The target is an extracellular small neutral protease from Streptomyces sp. MZ04, or possibly one domain of it. Its site combines an acidic stretch of helix with a neighbouring pocket lined by aromatic and other side chains. All structures and binding effects described here are predictions from evaluating computer models of the interface, and none has been measured.

Target sequence: MSPHRLKTLLVAFGLTPLACLAFTQNSVFASQDDSGTGVRVITYDTRGAAEYRAAIDQGAKEWNASVKSIRLEPGTPADITAHADSGWPHAEPSGLGTGRFVMGEQAVDDGHDATRIAAHELGHILGLPDNRTGRCEDLMSGASAGTGCTSSRPSDAEATTVDAKFSAG

Starting minibinder sequence: SFEEALELAETLDFEGVFAGMSFEEAYEVFKEIKERHAAGELGWTAEDWEEFKATYQRYRARALALSDEPDWH

Here is the predicted structure of the unmutated complex.
């Protein structure tokens, strides 16, 4: 009953009359805790992002579908704040998984996909540098993939790199 | 000039608006016309706005393809 430290596979023995030992409960409740050895929850706040809140929420959803080490959730106090401005998008990390970023209206006006912009800037906060390959499948290629690129999903390599950064910590 | 660009926009001659402009000039013109449309000053339909925006974006895409100009990152 006590959902504790360890799971489940607490050692109980000698119970031949009861089938419950075969299940050894290893998988039950063992990982209900998301402390320092589990998934890190990173909160984000889009109240400063004007019309881009939905694009940012979708970008966060794409990251959550792609990585295992962290989970982006709306919330306050926020680890990440999102903003909007008339200039170019950019990110200002203040530590791994913390910082601020700006949805720059000029990139949207040029025809770049707002969800891709948001996911790209989140990638910077999650520790990725620019990687301007020109390929649409590379989220950190950013604008170099052209305005016809609407992918907002990190590549497998990008997701693996983020998971490595957050697991090493 | 901006006044020439505005006259072309007001008469729905979107193809001429950005002719001969630098990237910086074209975006400043686009922003100003966007603000006037948002304020209702141009009398444009939603279709007029979408055509103007698409015209700017085609101009920008062609200009970017001919240049190594940095974009957002």
């Amino acid at each position: 009953m006590s959902p504790h430290r360890l799971k489940t596979l607490l050692v109980a023995f000698g119970l031949t009359p009861l089938a419950c030992l075969a299940f050894t409960q290893n998988s039950v409740f063992a990982s209900q805790d998301d402390s320092g050895t589990g998934v890190r929850v990173i909160t984000y706040d889009t109240r400063g992002a004007a019309e881009y809140r939905a694009a940012i929420d979708q970008g966060a959803k794409e990251w959550n579908a792609s990585v295992k080490s962290i989970r982006l959730e709306p919330g306050t106090p926020a680890d990440i704040t999102a903003h909007a401005d008339s200039g170019w998008p950019h990110a200002e990390p203040s530590g791994l998984g913390t910082g601020r970023f700006v949805m720059g209206e000029q990139a949207v006006d040029d025809g770049h996909d707002a969800t891709r912009i948001a996911a790209h800037e989140l990638g910077h906060i999650l520790g990725l540098p620019d990687n301007r390959t020109g390929r649409c499948e590379d989220l950190m290629s950013g604008a170099s993939a052209g305005t016809g690129c609407t992918s907002s999903r990190p590549s497998d390599a990008e997701a693996t790199t983020v998971d490595a950064k957050f697991s090493a910590g | 000039s901006f006044e020439e660009a505005l006259e072309l926009a007001e008469t729905l001659d979107f193809e001429g608006v950005f002719a001969g402009m630098s990237f910086e000039e074209a975006y400043e013109v686009f922003k100003e016309i966007k603000e006037r449309h948002a304020a209702g000053e141009l009398g444009w339909t939603a279709e007029d706005w979408e055509e103007f925006k698409a015209t700017y974006q085609r101009y920008r895409a062609r200009a970017l393809a001919l240049s190594d100009e940095p974009d957002w990152h």

Every residue named with a number up to 73 is the binder's, and every higher number is the target's. At the start, the binder's third and fourth helices face the target stretch containing E105, Q106, D109 and D110. The binder ends in a loop whose W72 lies among the target's W88, P89, A107, H112, I117, H120, G142 and A143. Each candidate is made from the working design, the best so far, and compared with it.

What happens with F30W+Y56E+R60K+H73R? In the third helix, F30 rests against D109. In the fourth, Y56 hydrogen-bonds to D110, and R60 lies against D110 in a salt bridge. The terminal H73 hydrogen-bonds to D130 and makes backbone hydrogen bonds with H120 and H124. The candidate is a far poorer predicted binder, and the model cannot place it reliably. Putting a glutamate near D110 could cause repulsion, but any of the four mutations may contribute.

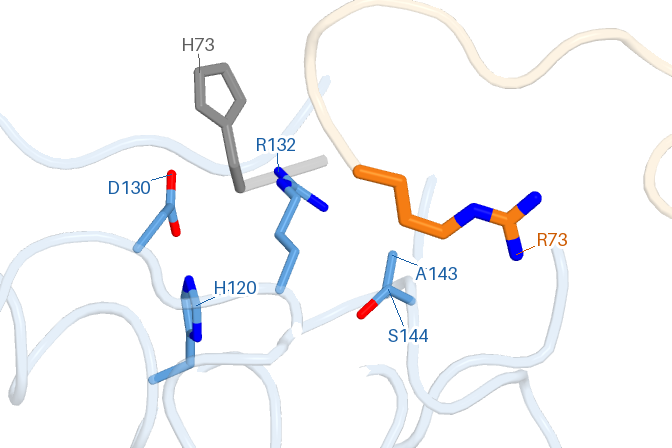
H73R is laid onto the earlier pose near target H120, D130 and R132, with the old side chain gray, the new one orange and target residues blue. Dashes in these pictures mark polar contacts in a single prediction; the text follows the consensus of the predictions, so the two can differ.

How does K34Q+Y56F+Q57R+R60K fare? K34, in the third helix, forms salt bridges with E105 and D109. Q57, in the fourth, hydrogen-bonds to the D109 backbone and touches D110 and G111, while Y56 and R60 both hold D110. This is a much poorer predicted binder, with no trustworthy pose. Glutamine lacks lysine's charge and phenylalanine lacks tyrosine's hydroxyl, so the loss of polar partners for the acidic stretch is a plausible cause.

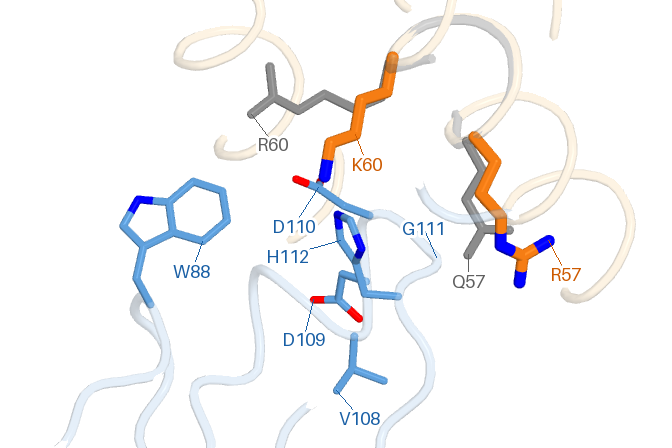
R60K and Q57R are laid onto the earlier pose beside target D109, D110 and G111.

What does Y27Q do alone? Y27, in the third helix, lies against Q106 and D109 and hydrogen-bonds to D109. The result is a poorer predicted binder whose placement is uncertain. Glutamine can also form hydrogen bonds, but it is flexible and has no ring, which suggests that a polar group alone is not enough here.

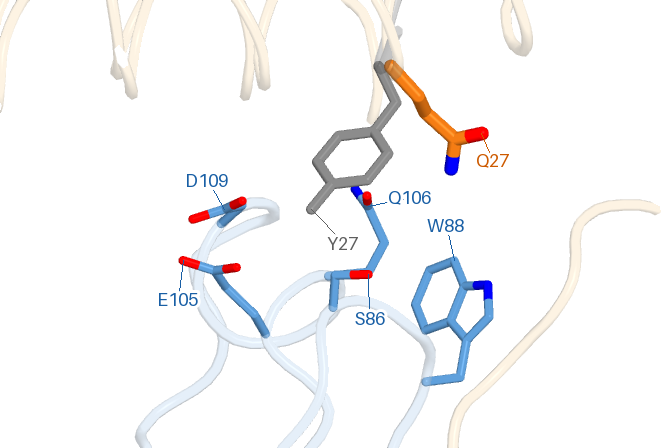
Y27Q is shown near target E105, Q106 and D109.

What about Y27H+K34H+Q57N+D71E? Y27, K34 and Q57 all bond to D109. D71, in the terminal loop, touches W88 and A143 and sits near the like-charged D110. The candidate is a far poorer predicted binder and has no dependable pose. H34 would be mostly uncharged, N57 has less reach than glutamine, and E71 keeps the negative charge, but their effects cannot be separated.

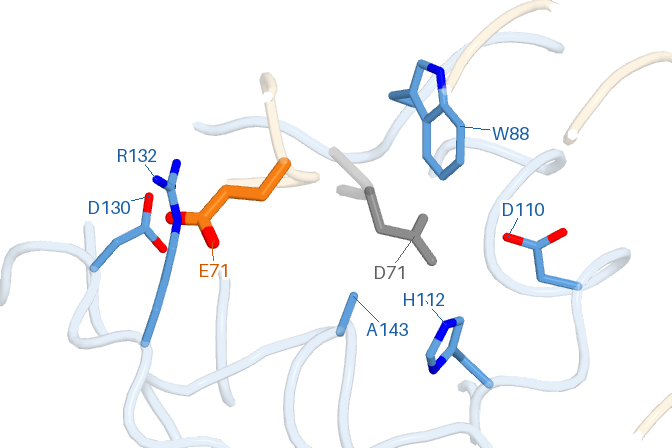
D71E is shown with target W88, D110 and A143.

Consider R60D: what follows from exchanging the arginine that leans on D110 and pairs with its charge? A much poorer predicted binder follows, and the model settles on no clear arrangement. An aspartate here would face another carboxylate, so attraction probably turns into repulsion.

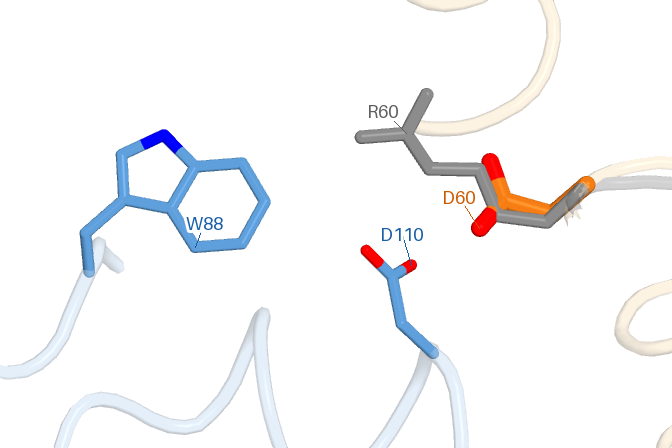
R60D is laid onto the earlier pose next to target W88 and D110.

Where does Y27F+Y56F+Q57E+H73E lead? The two tyrosines hydrogen-bond to D109 and D110 respectively, Q57 bonds to the D109 backbone, and H73 engages H120, H124 and D130. It gives a far poorer predicted binder that cannot be positioned with confidence. Both tyrosine hydroxyls disappear and glutamates arrive where the target is already acidic, and either kind of change could be costly.

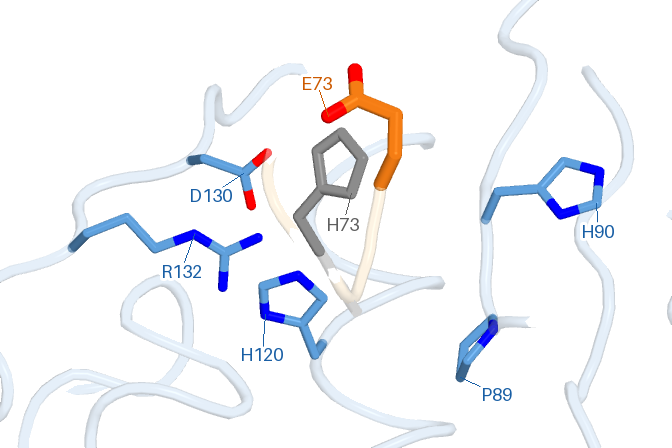
H73E is shown near target H120, D130 and R132.

And F30W+Y56F+D71E? F30 contacts D109, Y56 bonds to D110, and D71 rests on W88 and A143. Here the candidate is a much poorer predicted binder, again without a reliable pose. Extra bulk at 30, a missing hydroxyl at 56 and a longer acid at 71 are all possible explanations.

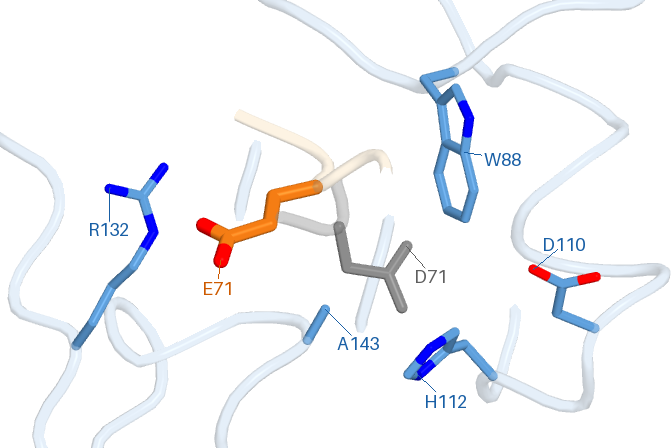
D71E is shown among target W88, D110, H112 and A143.

What comes of Y27H+A61K? Y27 touches Q106 and bonds to D109, whereas A61, in the fourth helix, has no lasting contact with the target. This candidate is a better predicted binder and becomes the working design. H27 keeps the tyrosine's contacts and also reaches E105, while K61 makes no stable contact. Elsewhere, R60 gains a hydrogen bond to Q106 and Y56 loses its bond to D110. Histidine offers both a ring and a hydrogen-bond donor, a combination glutamine lacks, though the lysine may also help by offsetting the binder's negative charge.

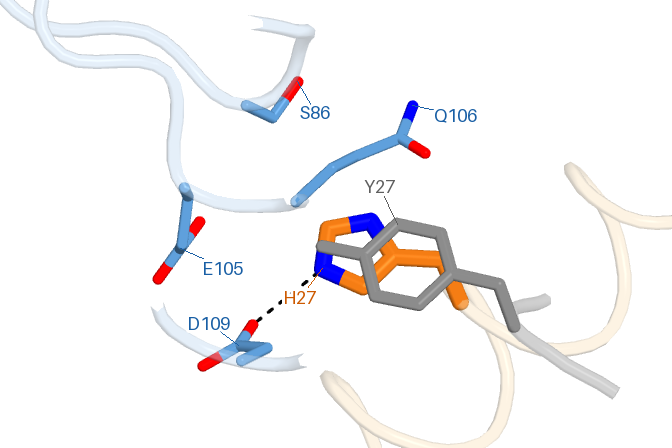
Y27H is shown against target E105, Q106 and D109.

How does R60S+E69L+D71P compare? R60 now bonds to Q106 as well as pairing with D110. In the loop, E69 has no regular target partner and D71 lies on W88 and A143. The outcome is a better predicted binder, so all three mutations carry forward. S60 hydrogen-bonds to D110, L69 stays out of contact, and P71 only grazes R132. Around Q106, binder F23 now makes contact, and H27 and Y56 both form hydrogen bonds. The small serine may let the helices settle closer, while the loop loses acidic residues and perhaps stiffens. The salt bridge at 60 is evidently dispensable in this combination, which suggests that R60D suffered from the acid it introduced.

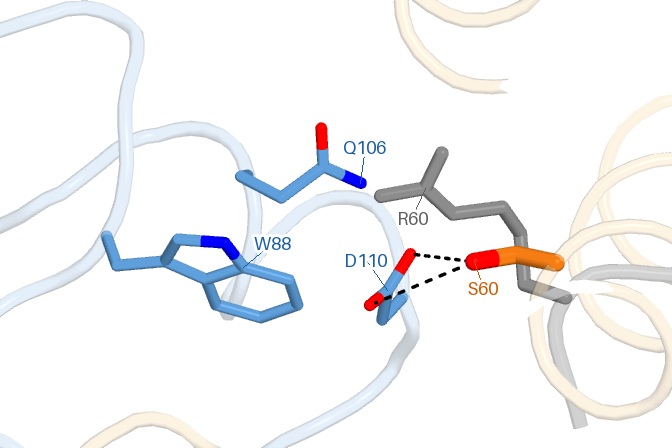
R60S is shown with target W88, Q106 and D110.

What is the effect of Y56F+Q57R+L69E? Y56 bonds to Q106 and rests on D109, Q57 bonds to the D109 backbone and touches D110, and L69 has no consistent contact. The candidate is a poorer predicted binder. F56 still rests on D109 but cannot bond to Q106. R57 keeps the glutamine's contacts and adds G111, and E69 finds no partner. The lost hydroxyl or the restored negative charge could account for the decline.

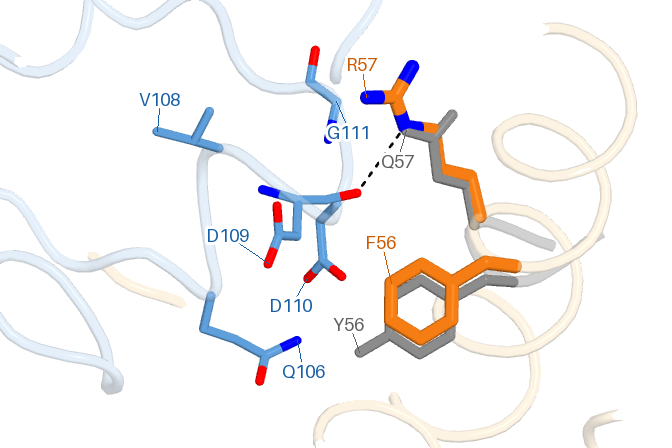
Q57R and Y56F are shown beside target Q106, D109, D110 and G111.

What if the mutations are L64Y+P70W+W72F? L64, in the fourth helix, lies against W88, which the loop's P70 just brushes. W72 fills the pocket, hydrogen-bonding to H112 and making a backbone bond with R132. These changes yield a far poorer predicted binder. F72 remains in the pocket but loses both bonds and its contacts with W88 and A107. Y64 stays on W88 and bonds to D110, W70 meets R132, Y56 gains a bond to D110, and F23 leaves Q106. The smaller ring at 72 may fill the pocket less well, though the added bulk at 64 and 70 is also suspect.

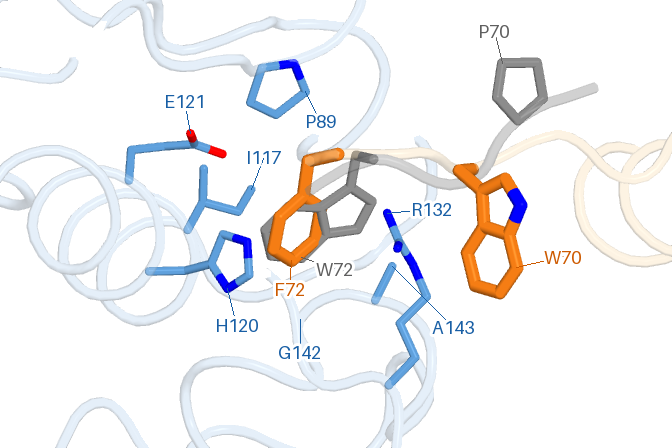
W72F and P70W are shown near target P89, I117, H120 and R132, with the old binder laid onto the new pose.

What does T11S do, at a position in the first helix with no steady contact with the target? It produces a better predicted binder and is kept in the working design. S11 does not engage the target either, so the contacts leave this gain unexplained.

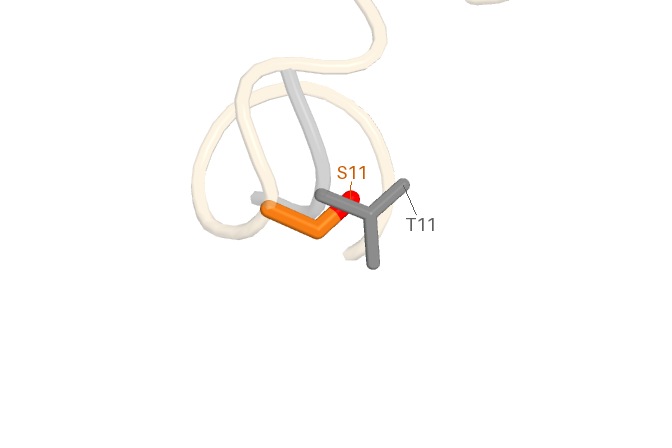
T11S is shown with no target residue close enough to draw.

How about K34R+Y56W+L64V+H73W? K34 pairs with D109, Y56 contacts Q106 and D109, L64 meets W88, and H73 now rests against D130 and R132. The candidate is a much poorer predicted binder, for which no convincing pose emerges. The tryptophans may crowd their surroundings, and valine is shorter than leucine and less suited to a helix, but no single cause is established.

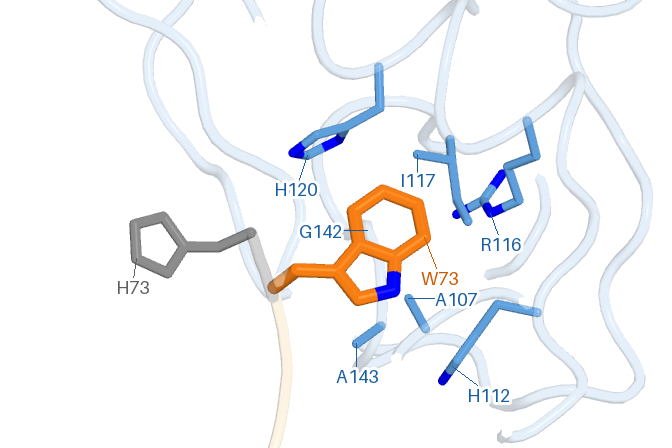
H73W is laid onto the earlier pose near target H112, I117, H120 and A143.

What results from K31T+Q57R? K31, in the third helix, lies against E105, and Q57 contacts D110 and bonds to the D109 backbone. A far poorer predicted binder results, with its position unresolved. Threonine removes a long, positive side chain from beside a glutamate and is less favorable in a helix, making it a plausible culprit, though it is not tested alone.

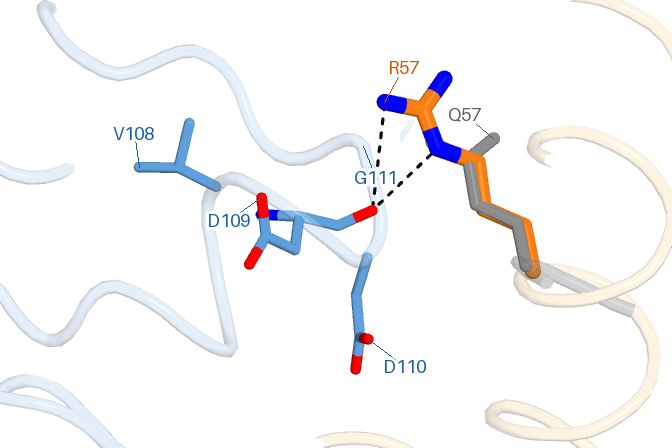
Q57R is shown near target V108, D109, D110 and G111.

What happens with Q57R+H73Q? Q57 has the same contacts with D109 and D110, and H73 touches D130 and R132. The candidate is about as good a predicted binder as the working design, which stays unchanged. R57 adds G111, Q73 makes a backbone hydrogen bond with R132, and P70 gains one with W88. Meanwhile W72 loses its bond to H112 and its contacts with H120 and G142, so gains and losses may cancel. Arginine can thus be accommodated at 57, which strengthens the suspicion of K31T.

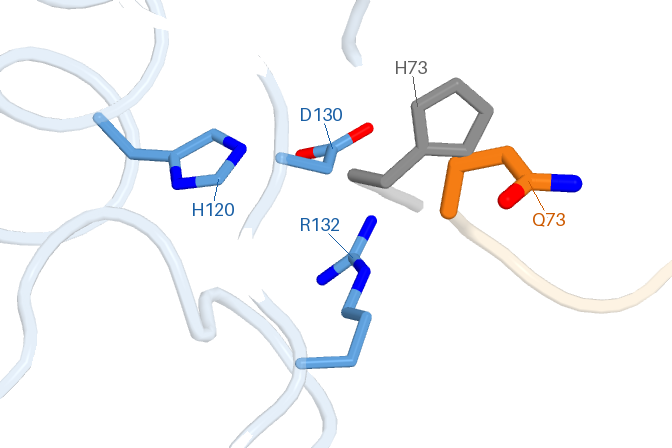
H73Q is shown with target H120, D130 and R132.

Where does K31R+D48Q+Q57R+L66A land? K31 touches E105 and Q57 meets D109 and D110, while D48 and L66, both in the fourth helix, have no lasting target contacts. This is a better predicted binder, and all four mutations enter the working design. R31 forms a salt bridge with E105 and also reaches S86. R57 hydrogen-bonds to the backbone of both V108 and D109 and lies against D110 and G111. Q48 and A66 remain out of contact, and W72 loses its bond to H112. Long, positive side chains probably suit this acidic surface, but Q57R has appeared with very different outcomes, so the credit belongs to the set.

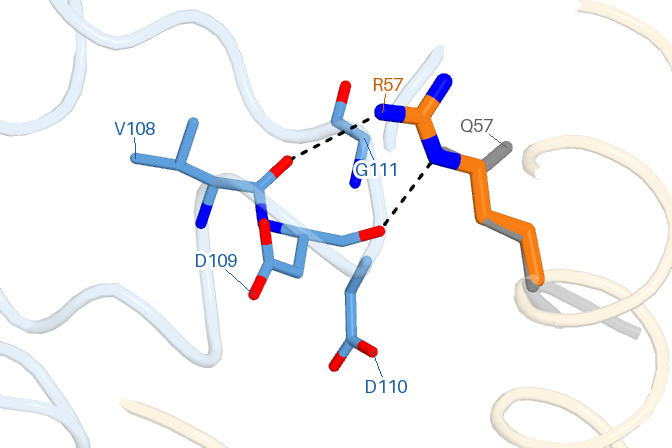
Q57R is shown against target V108, D109, D110 and G111.

What does L64Y do by itself, replacing the leucine that rests on W88? It makes the design a far poorer predicted binder. Y64 still touches W88, so the contacts do not explain the drop, although the larger, more rigid side chain may fit badly. It also means that the earlier decline with L64Y+P70W+W72F cannot simply be assigned to W72F.

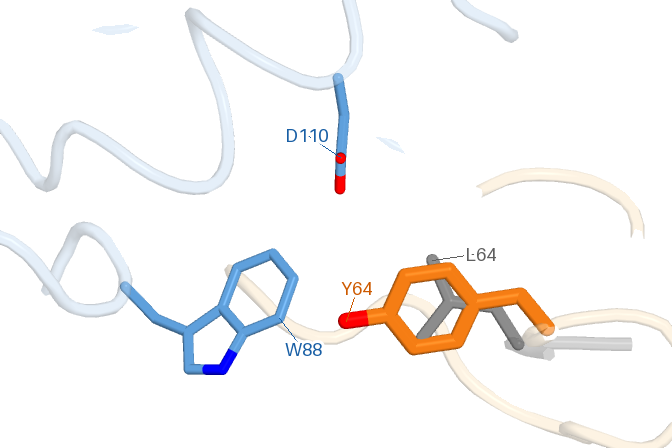
L64Y is shown near target W88 and D110.

How does H27W+R57Q+S60R+P71E turn out? H27 bonds to Q106 and D109, R57 to the backbone of V108 and D109, and S60 to D110, while P71 now rests on W88 and A143. The candidate is a much poorer predicted binder and lacks a credible pose. Positions 57 and 60 merely return to their starting residues, but tryptophan may be too bulky at 27, and E71 brings an acid back near D110.

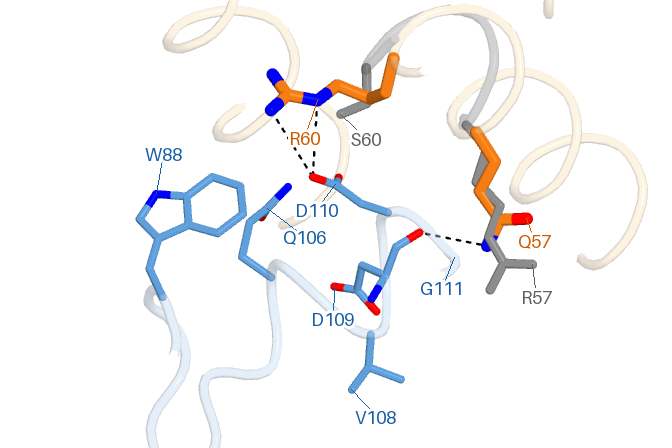
R57Q and S60R are shown with target Q106, V108, D109 and D110.

The best design overall is the one reached with K31R+D48Q+Q57R+L66A. It is a far better predicted binder than the start, with a confidently modelled interface, and carries T11S+Y27H+K31R+D48Q+Q57R+R60S+A61K+L66A+E69L+D71P.

Final sequence: SFEEALELAESLDFEGVFAGMSFEEAHEVFREIKERHAAGELGWTAEQWEEFKATYRRYSKRALAASDLPPWH

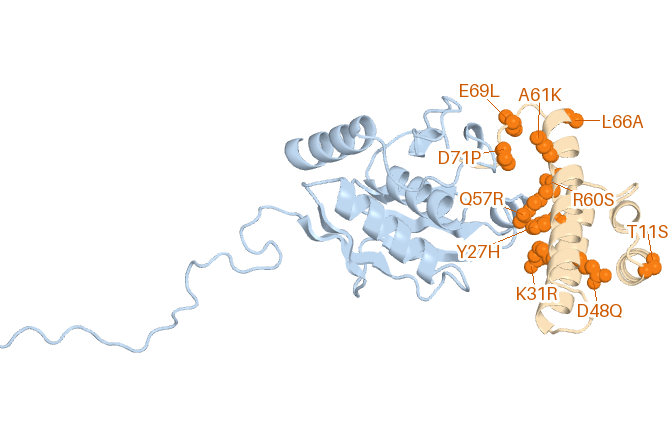
The whole final complex is shown with the target pale blue, the binder pale orange and the side chains that differ from the start as orange spheres.

The predictions favor a binder that meets the target's acidic helix with positive charges and hydrogen-bond donors. That means long basic side chains at 31 and 34 for E105 and D109, a compact polar ring such as histidine at 27, and tyrosine at 56 with its hydroxyl toward Q106. Arginine at 57 reaches the backbone of V108 and D109, and a small serine at 60 serves D110. Nonpolar contacts complete the interface: F30 on D109, F23, L64 and P71 around W88, P70 on R132, and a large aromatic, W72, in the pocket.

The clearest things to avoid, each tested alone, are aspartate at 60, glutamine at 27 and tyrosine at 64. With less certainty, since the evidence comes from combined mutations, the predictions also disfavor acids facing D109 and D110, loss of the positive charge at 31 or 34, loss of the hydroxyl at 56, and a smaller ring at 72.